Researcher: The target is a protein-tyrosine-phosphatase-like N-terminal domain-containing protein from Raineyella, possibly just one domain of it: MDAERDRLISQIVRELTPGYRGVFDPDQIATVVNDAWDLLEHHSTINSYLPNLVTRRAREQLAALTAV

The starting binder is a nanobody: EVQLVESGGGLVQPGGSLRLSCAASGVTSGYSNMGWFRQAPGKGREFVATHSRIGGKERTNYADSVKGRFTISRDNAGNSVYLQMNSLRAEDTAVYYCLFYTIDLDDPLRIKAYWGQGTQVTVSS

Predicted starting complex, target first:
């Protein structure tokens, strides 16, 4: 169990939630953030800090869920 | 080439049930998110539900308007996704589109998305 991952994911969810109030609840955002983390962790050839990449990927996925 | 085929739409009474199916072909990635959007006449597309399967982990996400009434599921092979729709209401009337998306290996921050042609669900007395 990765307690640091859980803490960072909680922080990312808190950072993202205000921008989606009324659109996504924190649980919906957490699902997207965890998916992004699992995807990017698998592609670990990236030199950037993983939580920053997760945040950016999660924004793209949330945007896709709100696309018309 | 990824192709998505939806089925299971139709006419149903309020309070009724339908099960939508979406079969994906041409999938070459081991990472995939599948889901459903819907579009009512004169409105934009609305997120309904998603199912992700990543490294053996599975997660679902639902729009607030369908929580507790709709259930997304996926077969063991992961190439088909289903939407069980219960307690249907008039406001659920829409064309339901299957969505498939995965990671773009050239840009892992970019989403590569594929859409089906849609299946009509009509909830009317």
């Amino acid at each position: 169990m990765d307690a640091e991952r859980d803490r960072l994911i909680s922080q990312i969810v808190r950072e993202l939630t205000p921008g989606y109030r009324g659109v996504f609840d924190p649980d919906q955002i957490a699902t997207v953030v965890n998916d992004a983390w699992d995807l990017l962790e698998h592609h670990s050839t990236i030199n950037s800090y993983l939580p920053n990449l997760v945040t950016r990927r999660a924004r793209e996925q949330l945007a896709a869920l709100t696309a018309v | 080439e990824v192709q998505l085929v939806e089925s299971g739409g139709g006419l149903v009474q309020p309070g009724g049930s339908l099960r939508l199916s979406c079969a994906a072909s041409g999938v070459t990635s081991g990472y995939s998110n599948m889901g459903w959007f819907r579009q009512a006449p004169g409105k934009g597309r609305e997120f309904v539900a998603t199912h992700s399967r990543i490294g053996g982990k599975e997660r679902t996400n639902y729009a607030d308007s369908v929580k507790g009434r709709f259930t997304i599921s996926r077969d063991n092979a992961g190439n088909s996704v289903y939407l069980q729709m219960n307690s249907l209401r008039a406001e659920d009337t829409a064309v339901y589109y299957c969505l498939f998306y995965t990671i773009d290996l050239d840009d892992p921050l970019r989403i590569k998305a594929y859409w089906g042609q849609g299946t009509q669900v009509t909830v009317s007395s």

How does it sit?

Modeller: All structures and binding effects here are computed, not measured. Numbering is sequential along each chain, and residues are the binder's unless assigned to the target.

The nanobody lies against a mostly helical surface. In CDR2, Ser52 hydrogen-bonds to target Asp35, while Lys57 and Arg59 form salt bridges with the acidic patch of target Asp35 and Asp38. CDR1 touches target Leu39 and His42, and CDR3 runs from target His43 across to Arg57 and Gln61. Framework residues cover target Phe24, Leu65 and Val68.

Researcher: Take Asn33→Thr/Tyr101→Leu. Asn33 grazes target Asp35 and Gln61, and Tyr101 grazes target Leu65.

Modeller: The variant ranks better and becomes the baseline. Thr33 stays peripheral, while Leu101 packs against target Gln61 and Ile111 gains target Arg57. A compact hydrophobic residue may seat CDR3 more closely, though either substitution could be responsible.

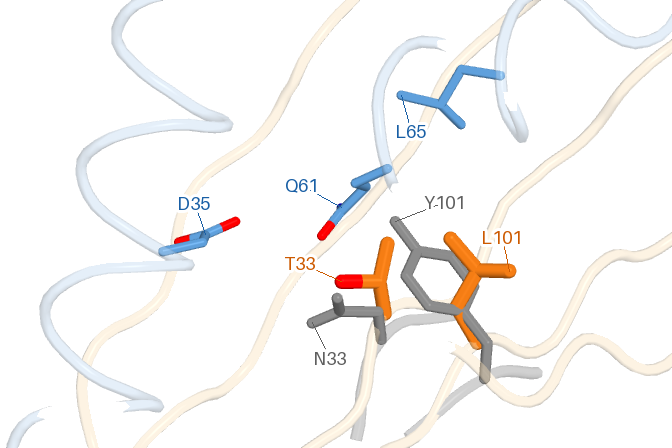
Tyr101→Leu/Asn33→Thr near target Asp35, Gln61 and Leu65, with old side chains gray, new ones orange and target residues blue. Each close-up shows one of several predicted models, with close polar atoms joined by dashes; the description keeps to bonds found in a majority of the models.

Researcher: What about Lys57→Arg/Asp107→Leu? Lys57 pairs with target Asp38 near the like-charged target Arg5, and Asp107 has no steady contact.

Modeller: That is a large predicted loss. No reliable pose emerges, so contacts cannot explain it.

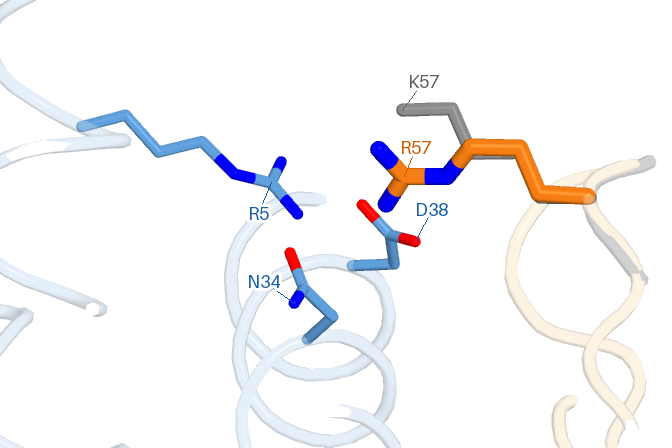
Lys57→Arg overlaid on the earlier pose, with target Arg5, Asn34 and Asp38.

Researcher: And Thr33→His/Pro108→Glu? Thr33 brushes target Asp35 and Gln61. Pro108 rests on target His43, and its backbone hydrogen-bonds to target Arg57.

Modeller: It is predicted to destabilize the complex severely, leaving the binding mode uncertain. Removing proline might loosen CDR3, or histidine might crowd position 33.

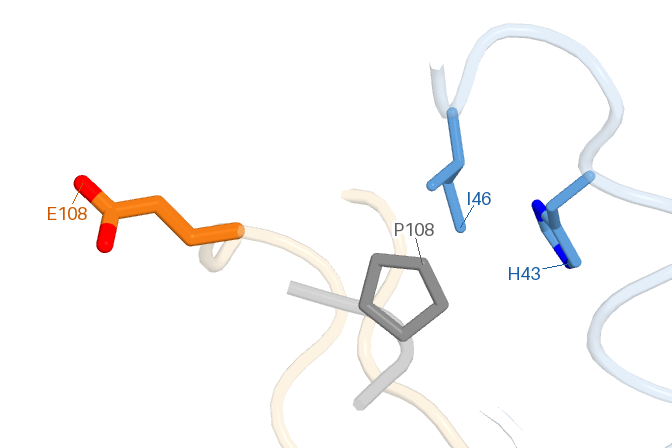
Pro108→Glu overlaid on the earlier pose, with target His43 and Ile46.

Researcher: In Tyr31→Asn/Ile111→Pro, the tyrosine lies against target Leu39, and the isoleucine against target Arg57, Glu60 and Gln61.

Modeller: The pair is predicted to be advantageous and is carried forward. Asn31 only skims target Leu39, Pro111 keeps the isoleucine's partners, and Phe37 gains target Phe24. Proline restricts the backbone and may hold CDR3 in a suitable shape.

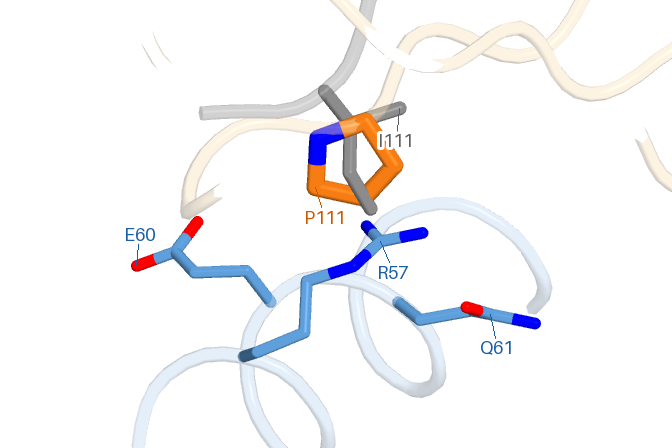
Ile111→Pro beside target Arg57, Glu60 and Gln61.

Researcher: How does Thr33→Ser/Leu101→Asn fare? Thr33 lightly touches target Asp35, and Leu101 sits against target Gln61.

Modeller: It ranks far worse. Asn101 still meets target Gln61, but Ser33 has no stable contact, and Pro108 and Leu109 lose target Leu40 and Arg57, respectively. Both substitutions remove nonpolar surface, which may help support the loops.

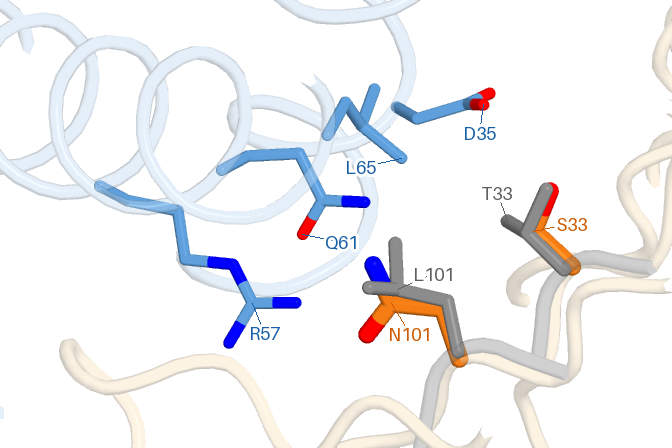
Leu101→Asn/Thr33→Ser with target Asp35, Arg57, Gln61 and Leu65.

Researcher: Consider Ser52→Asn/Arg110→Asp. Ser52 hydrogen-bonds to target Asp35, and Arg110 just reaches target Arg57.

Modeller: This is predicted to be very damaging. Asn52 keeps the hydrogen bond, but Ile54 loses target Asp35, Arg59 loses target Thr31, and Asp110 has no lasting contact. The larger asparagine may displace its neighbours, and the charge reversal may disturb CDR3.

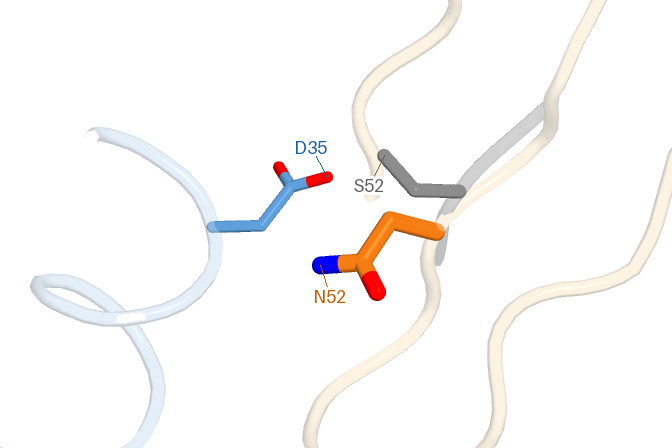
Ser52→Asn beside target Asp35.

Researcher: What of Asn31→Thr/Arg110→Lys? The old residues only graze target Leu39 and Arg57, respectively.

Modeller: The pair is predicted to be tolerated, with no clear gain, so the baseline stays. The binder's Thr31 still brushes target Leu39, Lys110 has no steady partner, and Pro108 and Leu109 shed some packing. Keeping similar chemistry at peripheral positions probably limits the effect.

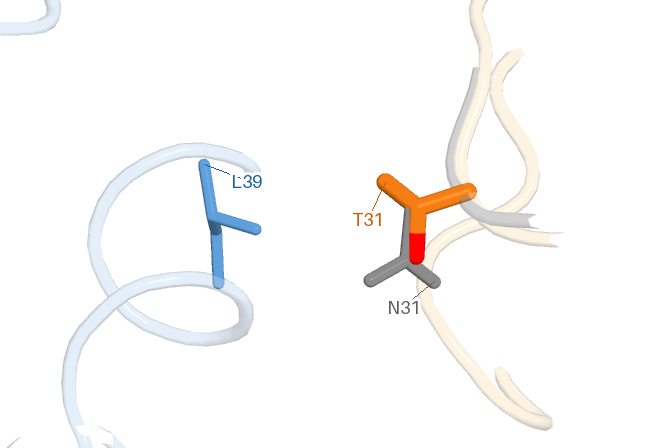
The binder's Asn31→Thr beside target Leu39.

Researcher: In Arg59→Met/Leu109→Ala, the arginine forms salt bridges with target Asp35 and Asp38 and lies on target Thr31 and Asn34. The leucine nestles against target Leu40, Leu53 and Arg57.

Modeller: The predicted loss is large, with no dependable pose. Methionine cannot form salt bridges and alanine has little reach, so two likely anchors go at once.

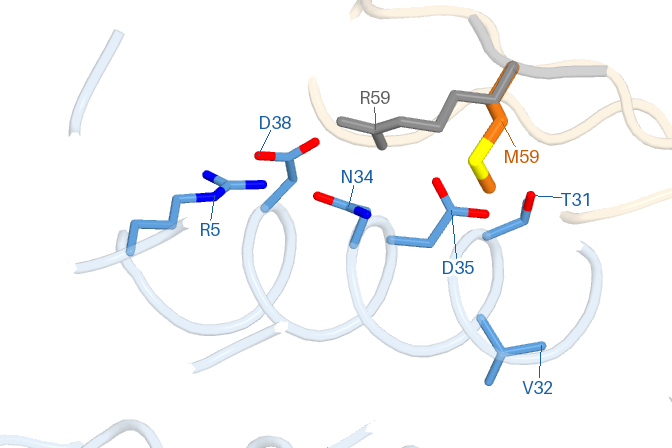
Arg59→Met overlaid on the earlier pose, with target Arg5, Thr31, Val32, Asn34, Asp35 and Asp38.

Researcher: And Ser52→Asp/Leu105→Gly? Ser52 has its hydrogen bond to target Asp35, while Leu105 skims target His43.

Modeller: This is predicted to be very harmful, and the binder cannot be placed with confidence. Asp52 would probably repel target Asp35, and glycine could make CDR3 more flexible.

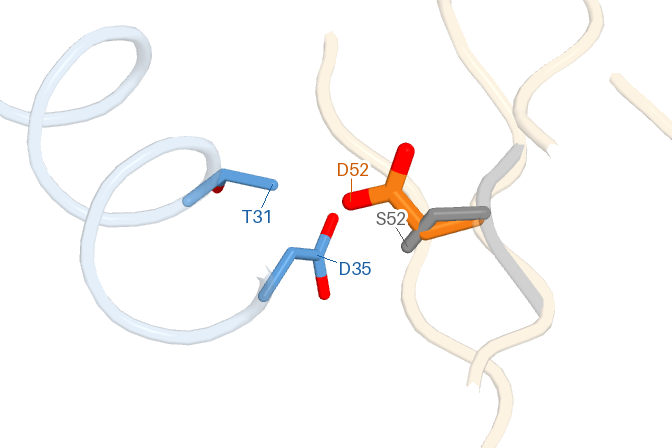
Ser52→Asp overlaid on the earlier pose, with target Thr31 and Asp35.

Researcher: Take Leu109→Ile/Arg110→Pro. Leu109 contacts target Leu40, Leu53 and Arg57, and Arg110 brushes target Arg57.

Modeller: The variant ranks worse. Ile109 merely grazes target Arg57, Pro110 has no stable partner, and Pro108 loses its backbone hydrogen bond. Isoleucine's earlier branching may fit poorly here, or the added proline may redirect the loop.

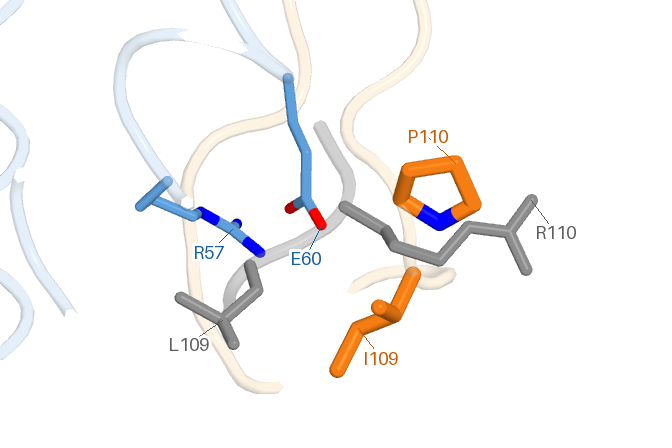
Leu109→Ile/Arg110→Pro with target Arg57 and Glu60, the old binder overlaid on the new pose.

Researcher: What happens with Pro111→Trp/Ala113→Ser? Pro111 lies on target Arg57, Glu60 and Gln61, and Ala113 lightly touches target Ala64.

Modeller: It is predicted to destabilize the complex greatly. Trp111 keeps the same partners, but Ser113 loses contact, and Phe37 and Phe47 come away from target Phe24 and Gln28, respectively. The bulky ring may shift how the framework sits.

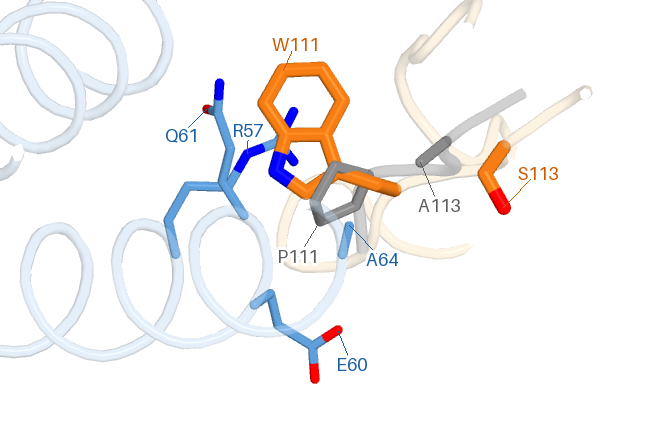
Pro111→Trp/Ala113→Ser with target Arg57, Glu60, Gln61 and Ala64.

Researcher: In Thr102→Ser/Pro108→Arg, the threonine grazes target Arg57. The proline packs against target Leu40 and His43, with a backbone hydrogen bond to target Arg57.

Modeller: That ranks far worse. Neither new residue holds a contact, and Leu101 loses target Gln61. A long, positive side chain near target Arg57 seems a poor replacement for a compact ring.

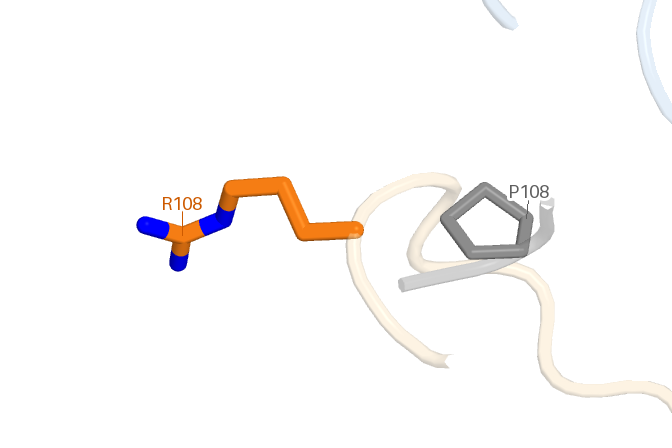
Pro108→Arg, with the old binder overlaid on the new pose and no target residue near enough to draw.

Researcher: How about Leu101→Gln/Ala113→Trp? Leu101 rests on target Gln61, and Ala113 skims target Ala64.

Modeller: The result is a predicted loss. Gln101 hydrogen-bonds to target Gln61 and Trp113 covers target Gln61 and Ala64, yet Phe37 and Phe47 again lose target Phe24 and Gln28. The new contacts may come at the expense of the framework's fit.

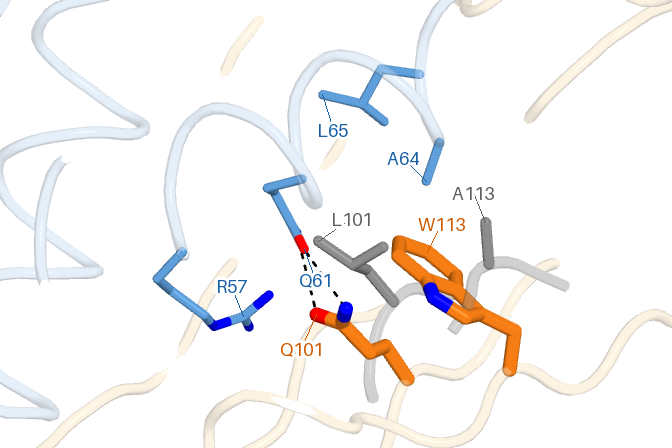
Leu101→Gln/Ala113→Trp with target Arg57, Gln61, Ala64 and Leu65.

Researcher: Consider Gly55→Arg/Ile103→Val. Gly55 has no steady contact, and Ile103 sits on target Leu39.

Modeller: This is predicted to stabilize the complex and becomes the baseline. Arg55 packs against target His42 and hydrogen-bonds to it, while Val103 retains target Leu39. Arginine's reach plausibly extends the interface, though its effect is not isolated from the valine's.

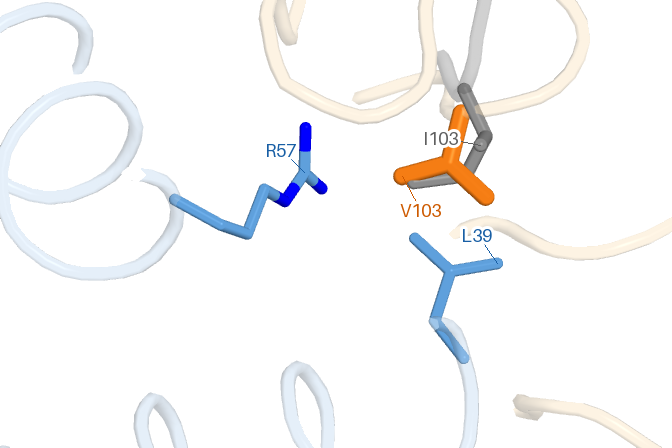
Ile103→Val with target Leu39 and Arg57.

Researcher: And Leu105→Thr/Asp107→Leu? Neither old residue has a lasting target contact in this baseline.

Modeller: The pair is predicted to be very damaging. Thr105 brushes target Arg57 and Leu107 has no steady partner, while Pro108 loses its backbone hydrogen bond and Phe47 loses target Phe24. The old residues may help shape the loop.

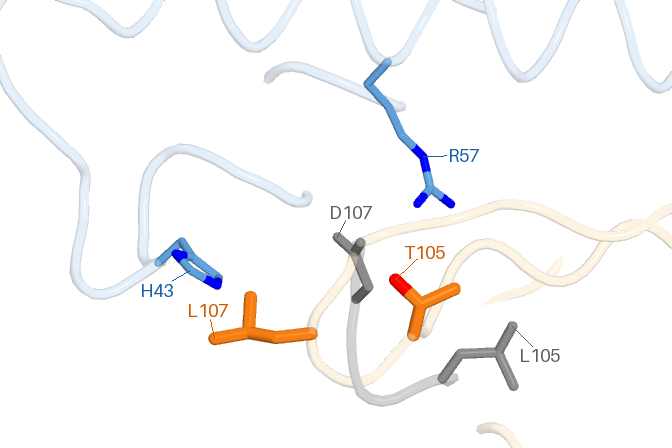
Leu105→Thr/Asp107→Leu with target His43 and Arg57.

Researcher: What does Lys57→Arg/Asp107→Leu do on this baseline? Lys57 packs against target Asp38 and forms a salt bridge with it, while Asp107 has no steady partner.

Modeller: Again there is a large predicted loss. The binder's Arg57 keeps the salt bridge, but Pro108's backbone hydrogen bond goes, as does packing by Leu101 and Trp115. Asp107→Leu recurs in these losses, suggesting that the aspartate supports CDR3, although it is never changed alone.

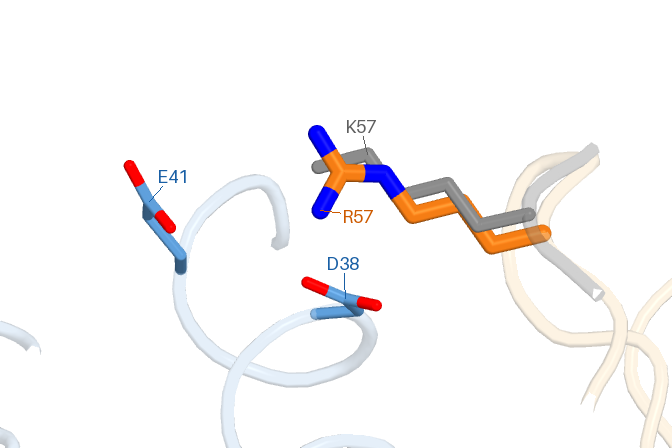
The binder's Lys57→Arg with target Asp38 and Glu41.

Researcher: In Ser52→Gly/Val103→Tyr, the serine hydrogen-bonds to target Asp35, and the valine contacts target Leu39.

Modeller: The variant is predicted to be harmful. Gly52 only grazes target Asp35, while Tyr103 stays on target Leu39. The missing hydroxyl is a likely cost, and tyrosine's bulk may add another.

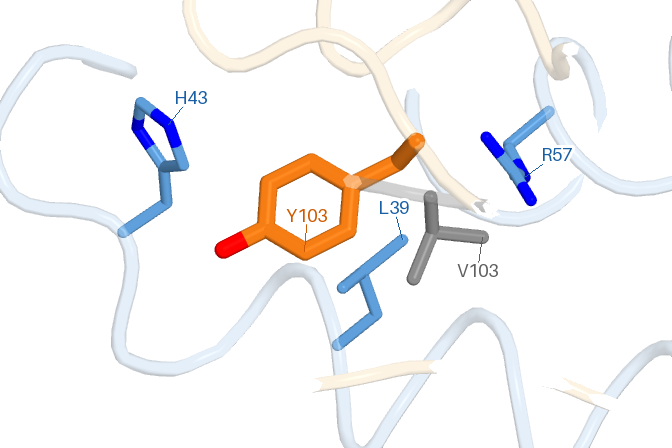
Val103→Tyr with target Leu39, His43 and Arg57.

Researcher: What about Ile54→Val/Arg110→Gly? Ile54 lies across target Asp35, Asp38 and Leu39, and Arg110 skims target Arg57.

Modeller: It ranks worse. Val54 keeps those partners, but Gly110 has none. The backbone hydrogen bond to target Arg57 passes from Pro108 to Val103, and Leu101 trades target Gln61 for Leu65. Glycine's flexibility may let CDR3 slip.

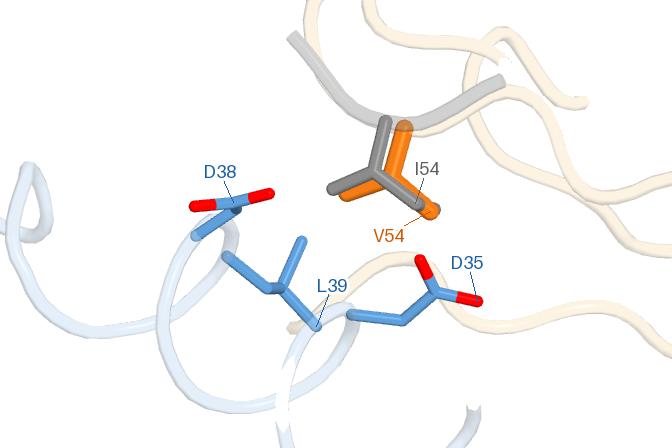
Ile54→Val with target Asp35, Asp38 and Leu39.

Researcher: Take Pro108→Trp/Pro111→Trp. Pro108 rests on target Leu40 and His43 and bonds through its backbone to target Arg57. Pro111 meets target Arg57, Glu60 and Gln61.

Modeller: This is predicted to destabilize the complex severely. Both tryptophans keep the packing partners, but the backbone hydrogen bond disappears and Phe37 loses target Phe24. Extra bulk apparently cannot replace the shape the prolines provide.

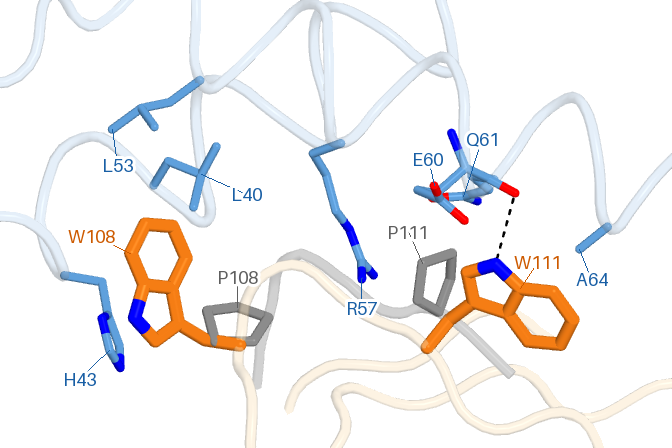
Pro108→Trp/Pro111→Trp with target Leu40, His43, Leu53, Arg57, Glu60, Gln61 and Ala64.

Researcher: Which design is best overall?

Modeller: The one carrying Tyr31→Asn/Asn33→Thr/Gly55→Arg/Tyr101→Leu/Ile103→Val/Ile111→Pro ranks far better than the start and has a confidently predicted interface. Its sequence is: EVQLVESGGGLVQPGGSLRLSCAASGVTSGNSTMGWFRQAPGKGREFVATHSRIRGKERTNYADSVKGRFTISRDNAGNSVYLQMNSLRAEDTAVYYCLFLTVDLDDPLRPKAYWGQGTQVTVSS

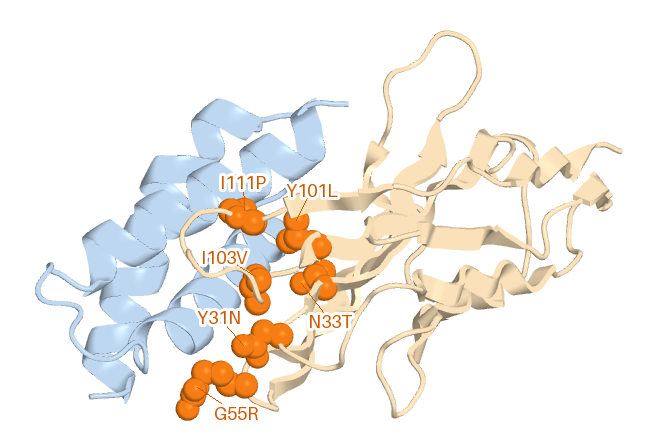
The final complex, with the target pale blue, the binder pale orange and side chains that differ from the start as orange spheres.

Researcher: So what does this target want from a binder?

Modeller: Substitutions come in pairs, so single-position preferences are inferences. Around target Asp35 and Asp38, the predictions favor positive Lys57 and Arg59, a small hydroxyl at Ser52 and hydrophobic Ile54, with Arg55 reaching target His42.

In CDR3 they favor compact nonpolar residues: Leu101 on target Gln61, Val103 on target Leu39, and Leu109 against target Leu40 and Leu53. Pro108 and Pro111 lie along target Arg57, with Pro108's backbone hydrogen bond intact. Framework Phe37, Phe47 and Trp115 supply aromatic cover for target Phe24, Leu65 and Val68. Thr33, Leu105, Asp107 and a positive residue at 110 seem worth keeping despite little direct contact.

The predictions disfavor acid facing target Asp35, polar amides at 101, and bulky or charged replacements for the CDR3 prolines, even where the new side chain still touches the target.